# A helical minibinder against the FAS1 domain of CTB11

The starting design is an 88-residue helical minibinder that lays its first two helices against the FAS1 domain of CTB11, a fasciclin-like arabinogalactan protein from Cercospora beticola.

Target sequence: QSLDQVLAKRDSFSLLRDLLHQHGLVDELEFTANATFFAMTNQALRSLADFGINLTTADPNIARAIFKYAQLDAIYTTDTVKALHHEAKVVQTALQPHLFNNLTRGQAAKLRSNRTGGANGILVESGLGVLTPVVEADIPYDHGVIHAIDANM

Starting design: GPTPAEEEAIAIIRGLIQLAQQQLRNGPSPKGLAFILYLLGNVVKAPAEARERVRERFEELLASDDPDAAARDLVAFMRELKREYEAR

Structure prediction before any mutation:
């Protein structure tokens, strides 16, 4: 199943799916092979709106940056993260800033094991140290895996 | 004139400035302002000193008890950073 088909089957991703279509990101995210996508639920997106951040009216470059930061360039499952034990793994996102940066890869994030998460035992640590737990892990699609998050990364 | 990559970074910062100005018009939320600064820090790869400035501002914003002043300061900070990108 495609990324879009998987999102379409889950009511919790309806706002995300609408935003990805609005910003023309569905194909771009789909055609990145061997990816991990952290999919914001309706709760995550409503939480941003409660802070006054409405991605339907925001500058399209902002929405694009948020969703590209949520895509990793490899497949990371709960089994992969469990093997870290107590360590963090630095991972690279699909967010490419501009060509002037000294960095040759996308913006980094960190993955950690979430011992209390049970089947959803992944924590994502953003560049400023904000920890976001996965609430539903290991949702497969044709080119990788989706993990649901109830907050922005 | 600026390259396409410079224009993209400038456009992202411009969009973040617009979000912060919307916060000022609608009554700023500390969490909304922290999100804007957080996104700036994860999107802008500018020199290491700029990332450190973003981190310091993030910590200051979380401690602030005056959201209107914090929002004005955030707009000023982002305008300065945008000018630094434009000067490259």
């Amino acid at each position: 199943q495609s990324l879009d088909q998987v999102l379409a089957k889950r009511d919790s991703f309806s706002l995300l799916r609408d935003l990805l279509h609005q910003h023309g990101l569905v194909d771009e995210l789909e055609f990145t092979a061997n990816a991990t996508f952290f999919a914001m639920t309706n709760q995550a997106l409503r939480s941003l709106a409660d802070f006054g951040i409405n991605l339907t009216t925001a500058d399209p470059n902002i929405a694009r940056a948020i969703f590209k930061y949520a895509q990793l360039d490899a497949i990371y499952t709960t089994d992969t993260v469990k093997a870290l034990h107590h360590e963090a793994k630095v991972v690279q996102t699909a967010l490419q800033p501009h060509l002037f940066n000294n960095l040759t890869r996308g913006q980094a994030a960190k993955l950690r094991s979430n011992r209390t998460g049970g089947a959803n035992g992944i924590l994502v640590e953003s560049g400023l140290g904000v920890l976001t737990p996965v609430v539903e892990a290991d949702i497969p699609y044709d080119h990788g895996v989706i993990h649901a998050i109830d907050a922005n990364m | 004139g600026p390259t396409p990559a410079e224009e993209e970074a400038i456009a992202i910062i411009r969009g973040l400035i617009q979000l912060a100005q919307q916060q000022l018009r609608n009554g700023p939320s500390p969490k909304g302002l922290a999100f804007i600064l957080y996104l700036l820090g994860n999107v802008v790869k500018a020199p290491a000193e700029a990332r450190e400035r973003v981190r310091e501002r993030f910590e200051e914003l979380l401690a602030s008890d005056d959201p209107d002043a914090a929002a004005r300061d955030l707009v000023a900070f982002m305008r300065e950073l945008k000018r630094e990108y434009e000067a490259r």

On binder helix 1, L16 and L19 rest against target I62, and Q23 hydrogen-bonds to the backbone of target F51. On helix 2, binder F35, I36, L39 and V43 cover a nonpolar surface that includes target L48, I53, A65, I66 and L95. Binder Y38 and N42 reach the neighboring stretch from target S126 to L128.

All structures and binding effects described here are predicted by computation, not measured in a laboratory. Each design makes one binder mutation in the incumbent, the best design so far.

## The rim near target Q107, H98 and D59

K45P changes the loop after helix 2, where the lysine lies against target Q107. Computed against the incumbent, it is flat for binding and is not kept. The proline meets target P97 and F100 instead, and binder R51 hydrogen-bonds to target Q107, while binder L19 leaves target I62. These exchanges may roughly cancel.

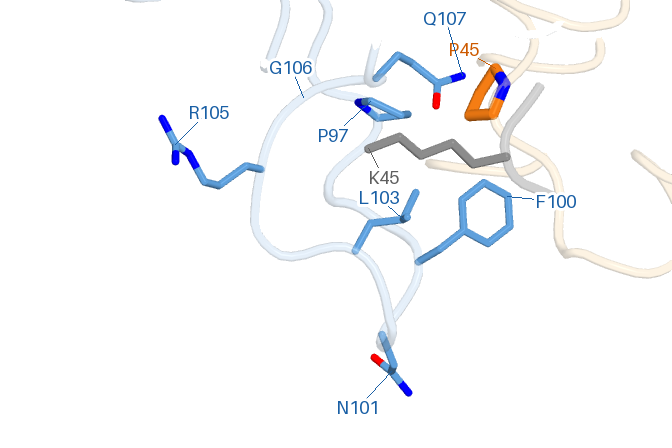
K45P is shown with the old side chain in gray, the new one in orange, and target residues including P97, F100 and Q107 in blue. These views use one predicted model apiece and draw its polar contacts as dashes; the description keeps to bonds found in a majority of the models.

E6D shortens a helix 1 glutamate that has no consistent partner on the target. The predicted outcome leaves the complex essentially unchanged, so the incumbent stays. The aspartate just grazes target H98, and with the charge conserved, the target probably sees little difference.

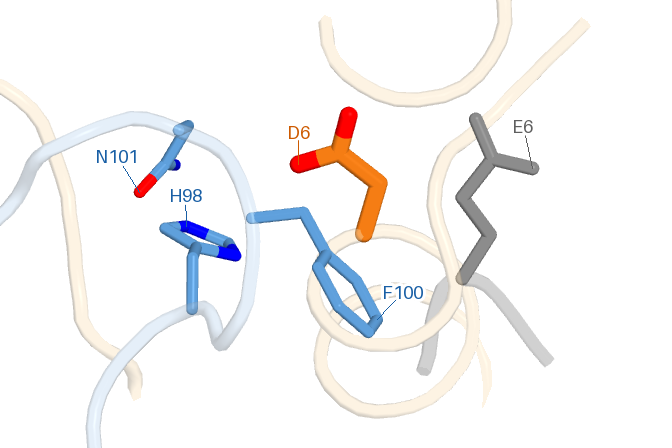
E6D is shown with target H98, F100 and N101.

Q18N shortens a helix 1 amide that brushes target D59. Scoring it suggests unchanged binding in the model. The asparagine makes no lasting contact. Elsewhere, binder I12 settles against target N61 and I62 while binder L19 and Y38 give up contacts, with no apparent net effect.

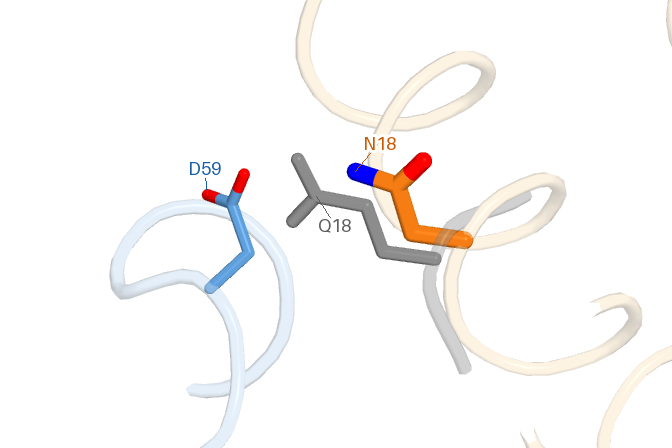
Q18N is shown with target D59.

E8D removes a methylene from a helix 1 glutamate in glancing contact with target P97. Predicted binding after the mutation is, tentatively, unchanged. The aspartate has no regular target partner, which suggests that the original touch is worth little.

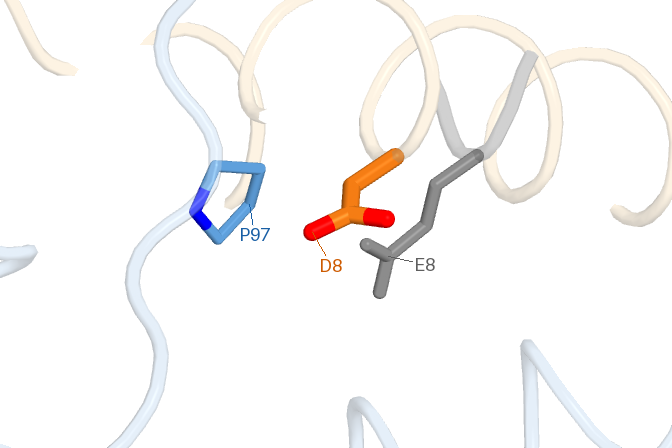
E8D is shown with target P97.

Q18M replaces the glutamine at the edge of target D59 with a flexible, nonpolar side chain. The computed comparison with the incumbent comes out flat for binding. The methionine finds no stable resting place on the target, so it presumably buries too little surface to help.

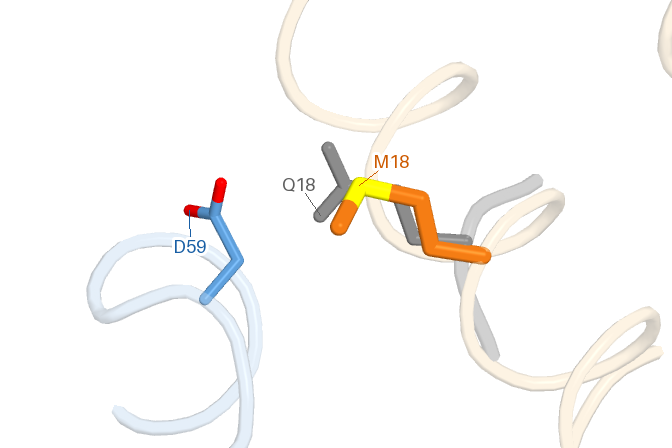
Q18M is shown with target D59.

K45H puts an imidazole ring in place of the loop lysine that leans on target Q107. The modelled outcome leaves the complex about as stable as before, and the starting design remains the incumbent. Histidine keeps the same contact. Since lysine, proline and histidine fare alike, a full positive charge seems unnecessary here.

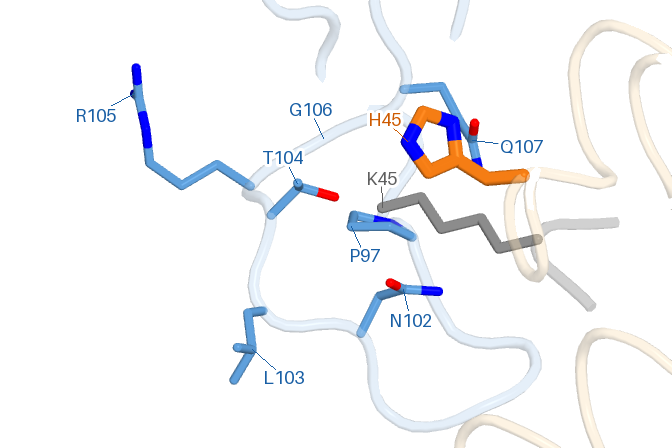
K45H is shown with target residues including P97, T104 and Q107.

## Helix 1 along target D59 and I62

I12Y introduces a large aromatic ring where the isoleucine lightly touches target N61 and I62. Scoring it suggests poorer predicted binding, and it is set aside. The tyrosine does reach target I62, A65 and F100, and binder E8 and V43 gain contacts too, so the contacts do not explain the loss. Fitting the ring or burying its hydroxyl may carry a cost, and a broader interface need not be a better one.

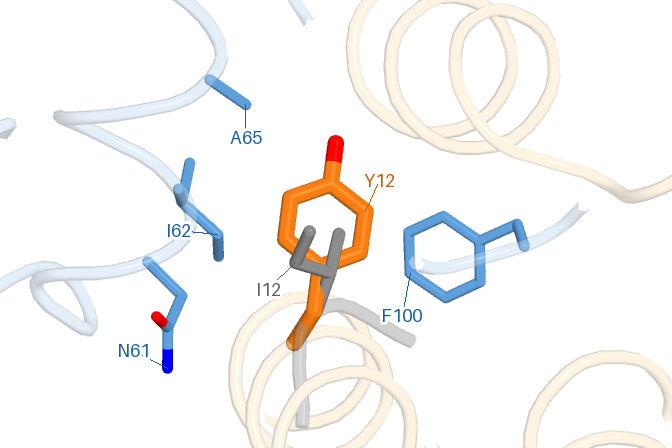
I12Y is shown with target N61, I62, A65 and F100.

G15K adds a long, charged side chain at a glycine that skims target D59 and I62. Predicted binding after the mutation is sharply, if tentatively, reduced, and the glycine stays. The binder can no longer be placed on the target with confidence, so there are no new contacts to read. A plausible explanation is that glycine lets helix 1 approach closely, leaving no room for lysine despite the acid nearby.

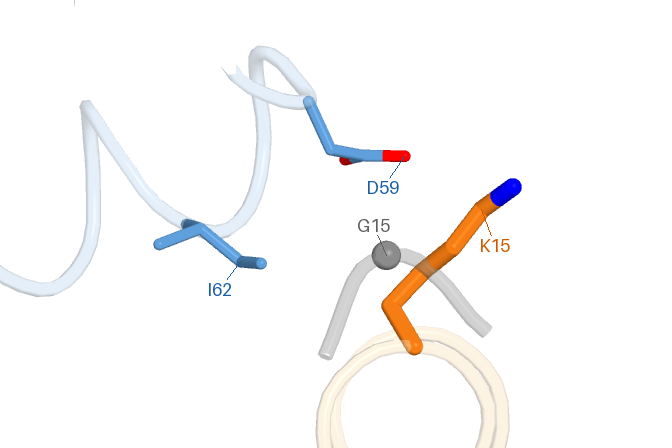
G15K is shown with target D59 and I62.

Q18H substitutes a polar ring for the glutamine that grazes target D59. Computed against the incumbent, it is neutral for binding and is not adopted. Like asparagine and methionine, histidine forms no persistent target contact. Binder position 18 appears to lie outside the working interface, although it is only a helical turn from G15.

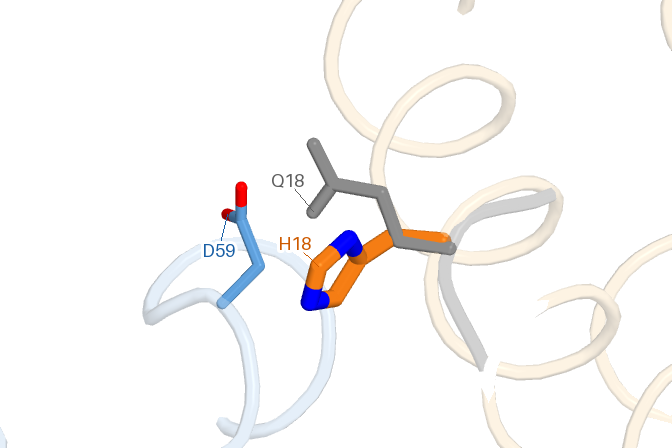
Q18H is shown with target D59.

## Helix 2, from target F51 to Y69 and L128

K31T places a short, branched side chain early in helix 2, where the lysine lies against target F51. The predicted outcome is a destabilized complex, so the lysine is retained. Threonine still touches that ring, but binder Q23 moves its hydrogen bond to the backbone of target G52, and binder N42 loses its bond to target G127. The long aliphatic stem of lysine may help seat the whole helix.

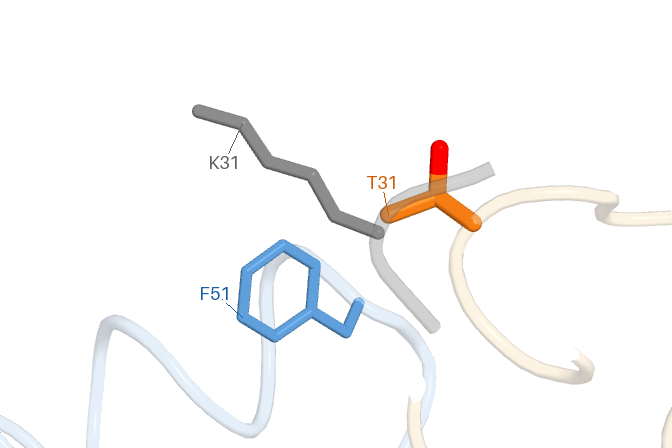
K31T is shown with target F51.

Y38F removes the hydroxyl from a tyrosine that hydrogen-bonds to target S126 and the backbone of target M153, and also touches target L128 and V130. Scoring it suggests unchanged binding in the model, and the incumbent stands. The pose shifts, with the phenylalanine against target Y69, M153 and the S126 to L128 stretch. Binder A50 and M78 gain contacts while binder I36 and F58 lose theirs. Either the tyrosine's hydrogen bonds add little, or the new pose compensates for them.

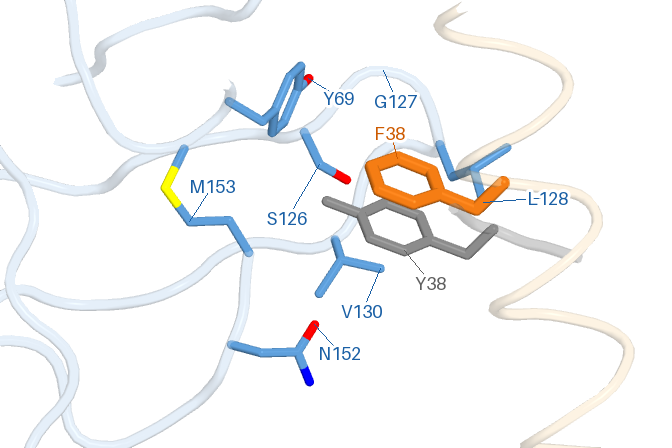
Y38F is shown with target residues including Y69, S126, L128 and M153.

L37Y enlarges the neighboring leucine, which makes only faint contact with target L128. Predicted binding after the mutation is tentatively improved, and this design becomes the incumbent. The tyrosine touches target L128 just as faintly. Binder S29 gains contact with target F51, while binder Y38 draws away from target L128 and V130. These contacts offer no clear explanation, and the effect may be indirect, through how helix 2 sits.

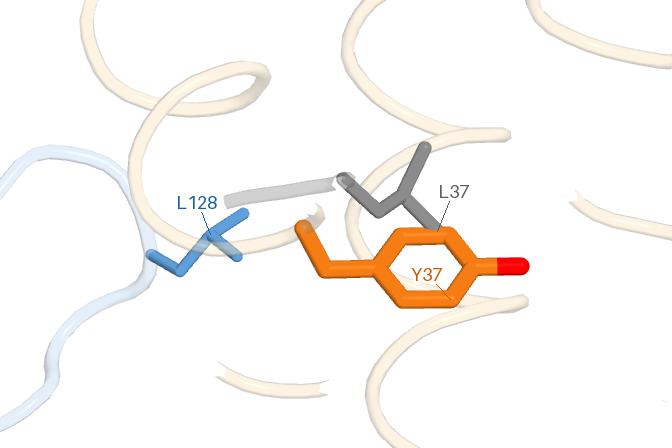
L37Y is shown with target L128.

Y38D, made with L37Y in place, swaps a ring for a small acid. In this incumbent, binder Y38 touches target S126, N152 and M153 and hydrogen-bonds to the backbone of the last. Computed against the incumbent, the mutation is positive for binding and is carried forward. The aspartate hydrogen-bonds to target S126 and touches target L128, and binder R14 gains a salt bridge with target D59. Together with the neutral result for phenylalanine in the earlier background, this suggests that the ring is dispensable and that a compact polar group suits the site.

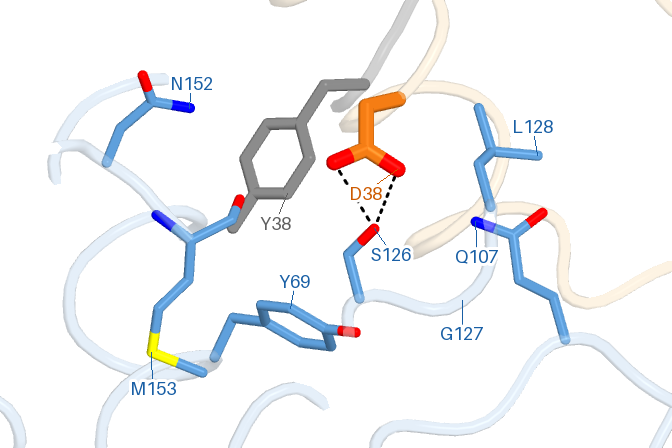
Y38D is shown with target residues including Y69, S126, G127 and L128.

N42Q lengthens an amide that, in the incumbent carrying L37Y+Y38D, hydrogen-bonds to target Y69 and Q107. The modelled outcome is a stabilized complex, and the mutation joins the incumbent. The glutamine lies against target Y69 and L95 and bonds to the backbone of target Q107. Binder D38 trades its bond to target S126 for bonds to target Y69 and the backbone of target G127. The extra methylene probably lets the two binder residues, a turn apart, share out their partners more comfortably.

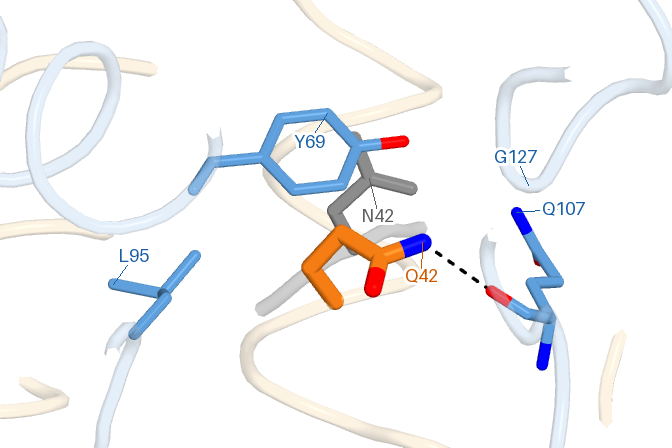
N42Q is shown with target Y69, L95, Q107 and G127.

## Nonpolar contacts at target I62, L128 and F100

L16M exchanges the branched helix 1 leucine resting on target I62 for an unbranched side chain. Scoring it suggests poorer predicted binding, so the leucine stays. Methionine touches the same residue, leaving the loss unexplained by contacts. It may fit less snugly, or pay more entropy to hold its flexible chain still.

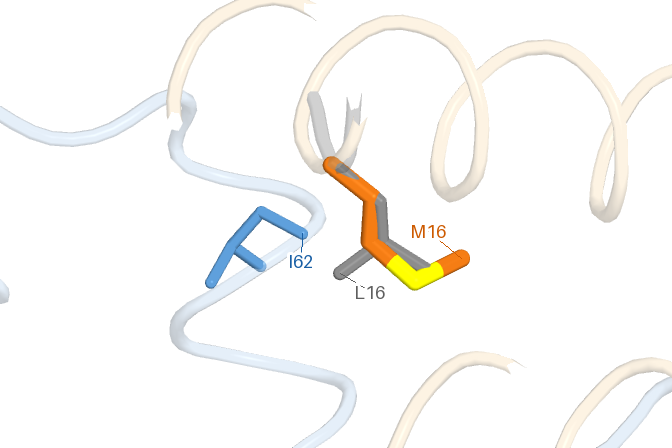
L16M is shown with target I62.

A34Q extends a helix 2 alanine that sits at the fringe of target L128. Expected binding after the mutation is, tentatively, unchanged, and the incumbent holds. The glutamine reaches target V130, and binder M78 meets target F100. These additions are perhaps too peripheral to matter.

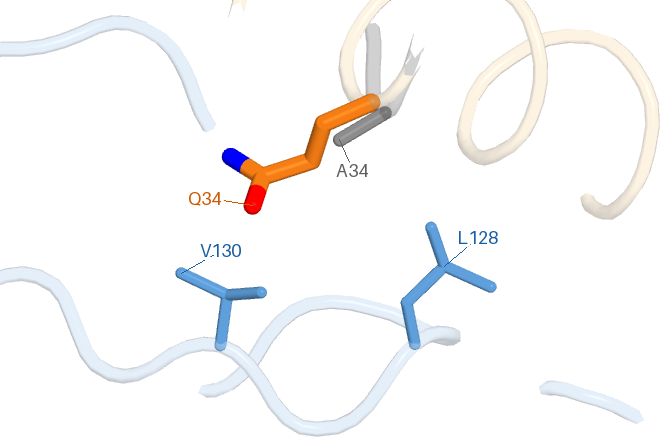
A34Q is shown with target L128 and V130.

V44I adds a carbon at the end of helix 2, where the incumbent's valine rests on target F100 and shares a backbone-to-backbone hydrogen bond with it. Computed against the incumbent, it is flat for binding and is not kept. Isoleucine preserves both interactions, probably because the bond involves only main-chain atoms and either side chain covers the ring adequately.

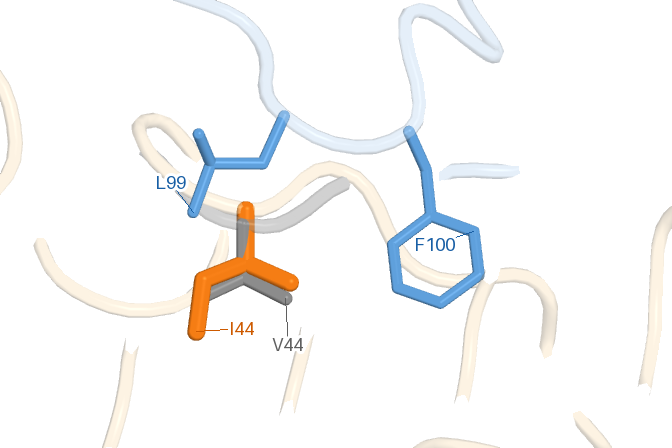
V44I is shown with target L99 and F100.

## The whole interface

The best design overall carries L37Y+Y38D+N42Q. It is predicted to bind far better than the starting design, and its interface is modelled with confidence.

Final design: GPTPAEEEAIAIIRGLIQLAQQQLRNGPSPKGLAFIYDLLGQVVKAPAEARERVRERFEELLASDDPDAAARDLVAFMRELKREYEAR

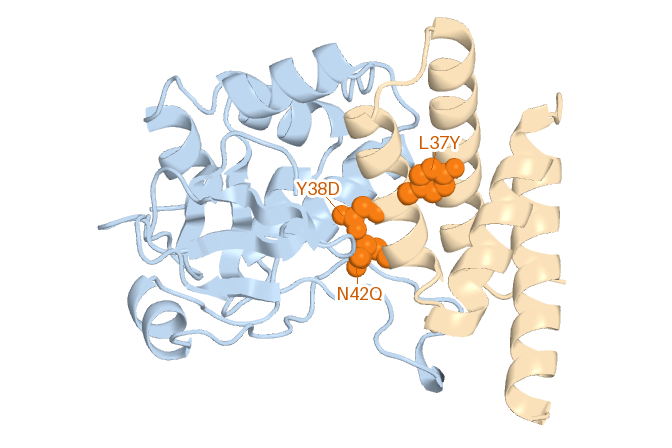
The whole final complex is shown with the target in pale blue, the binder in pale orange, and the side chains of L37Y+Y38D+N42Q as orange spheres.

The predictions favor a binder that covers target L48, I53, I62, A65 and I66 with nonpolar side chains, here binder I12, L16, L19, F35, I36 and L39. In the final model, binder V43 and V44 also pair their backbones with target L99 and F100, helix 4 lies against the same loop, and binder R14 forms a salt bridge with target D59. Most of these positions are not varied, so their roles rest on the modelled structure alone.

Around target Y69, Q107 and G127, the predictions favor polar side chains of suitable reach: a short aspartate at binder position 38 and a longer glutamine at 42, each bonding to the target backbone. They also favor tyrosine at binder position 37, for unclear reasons, and are indifferent to the substitutions tried at 6, 8, 18, 34, 44 and 45.

Near target I62 and F51, the predictions favor keeping binder I12, G15, L16 and K31. The changes they argue against are a bulky tyrosine at 12, methionine at 16, a short threonine at 31 and, most strongly, lysine in place of the glycine at 15.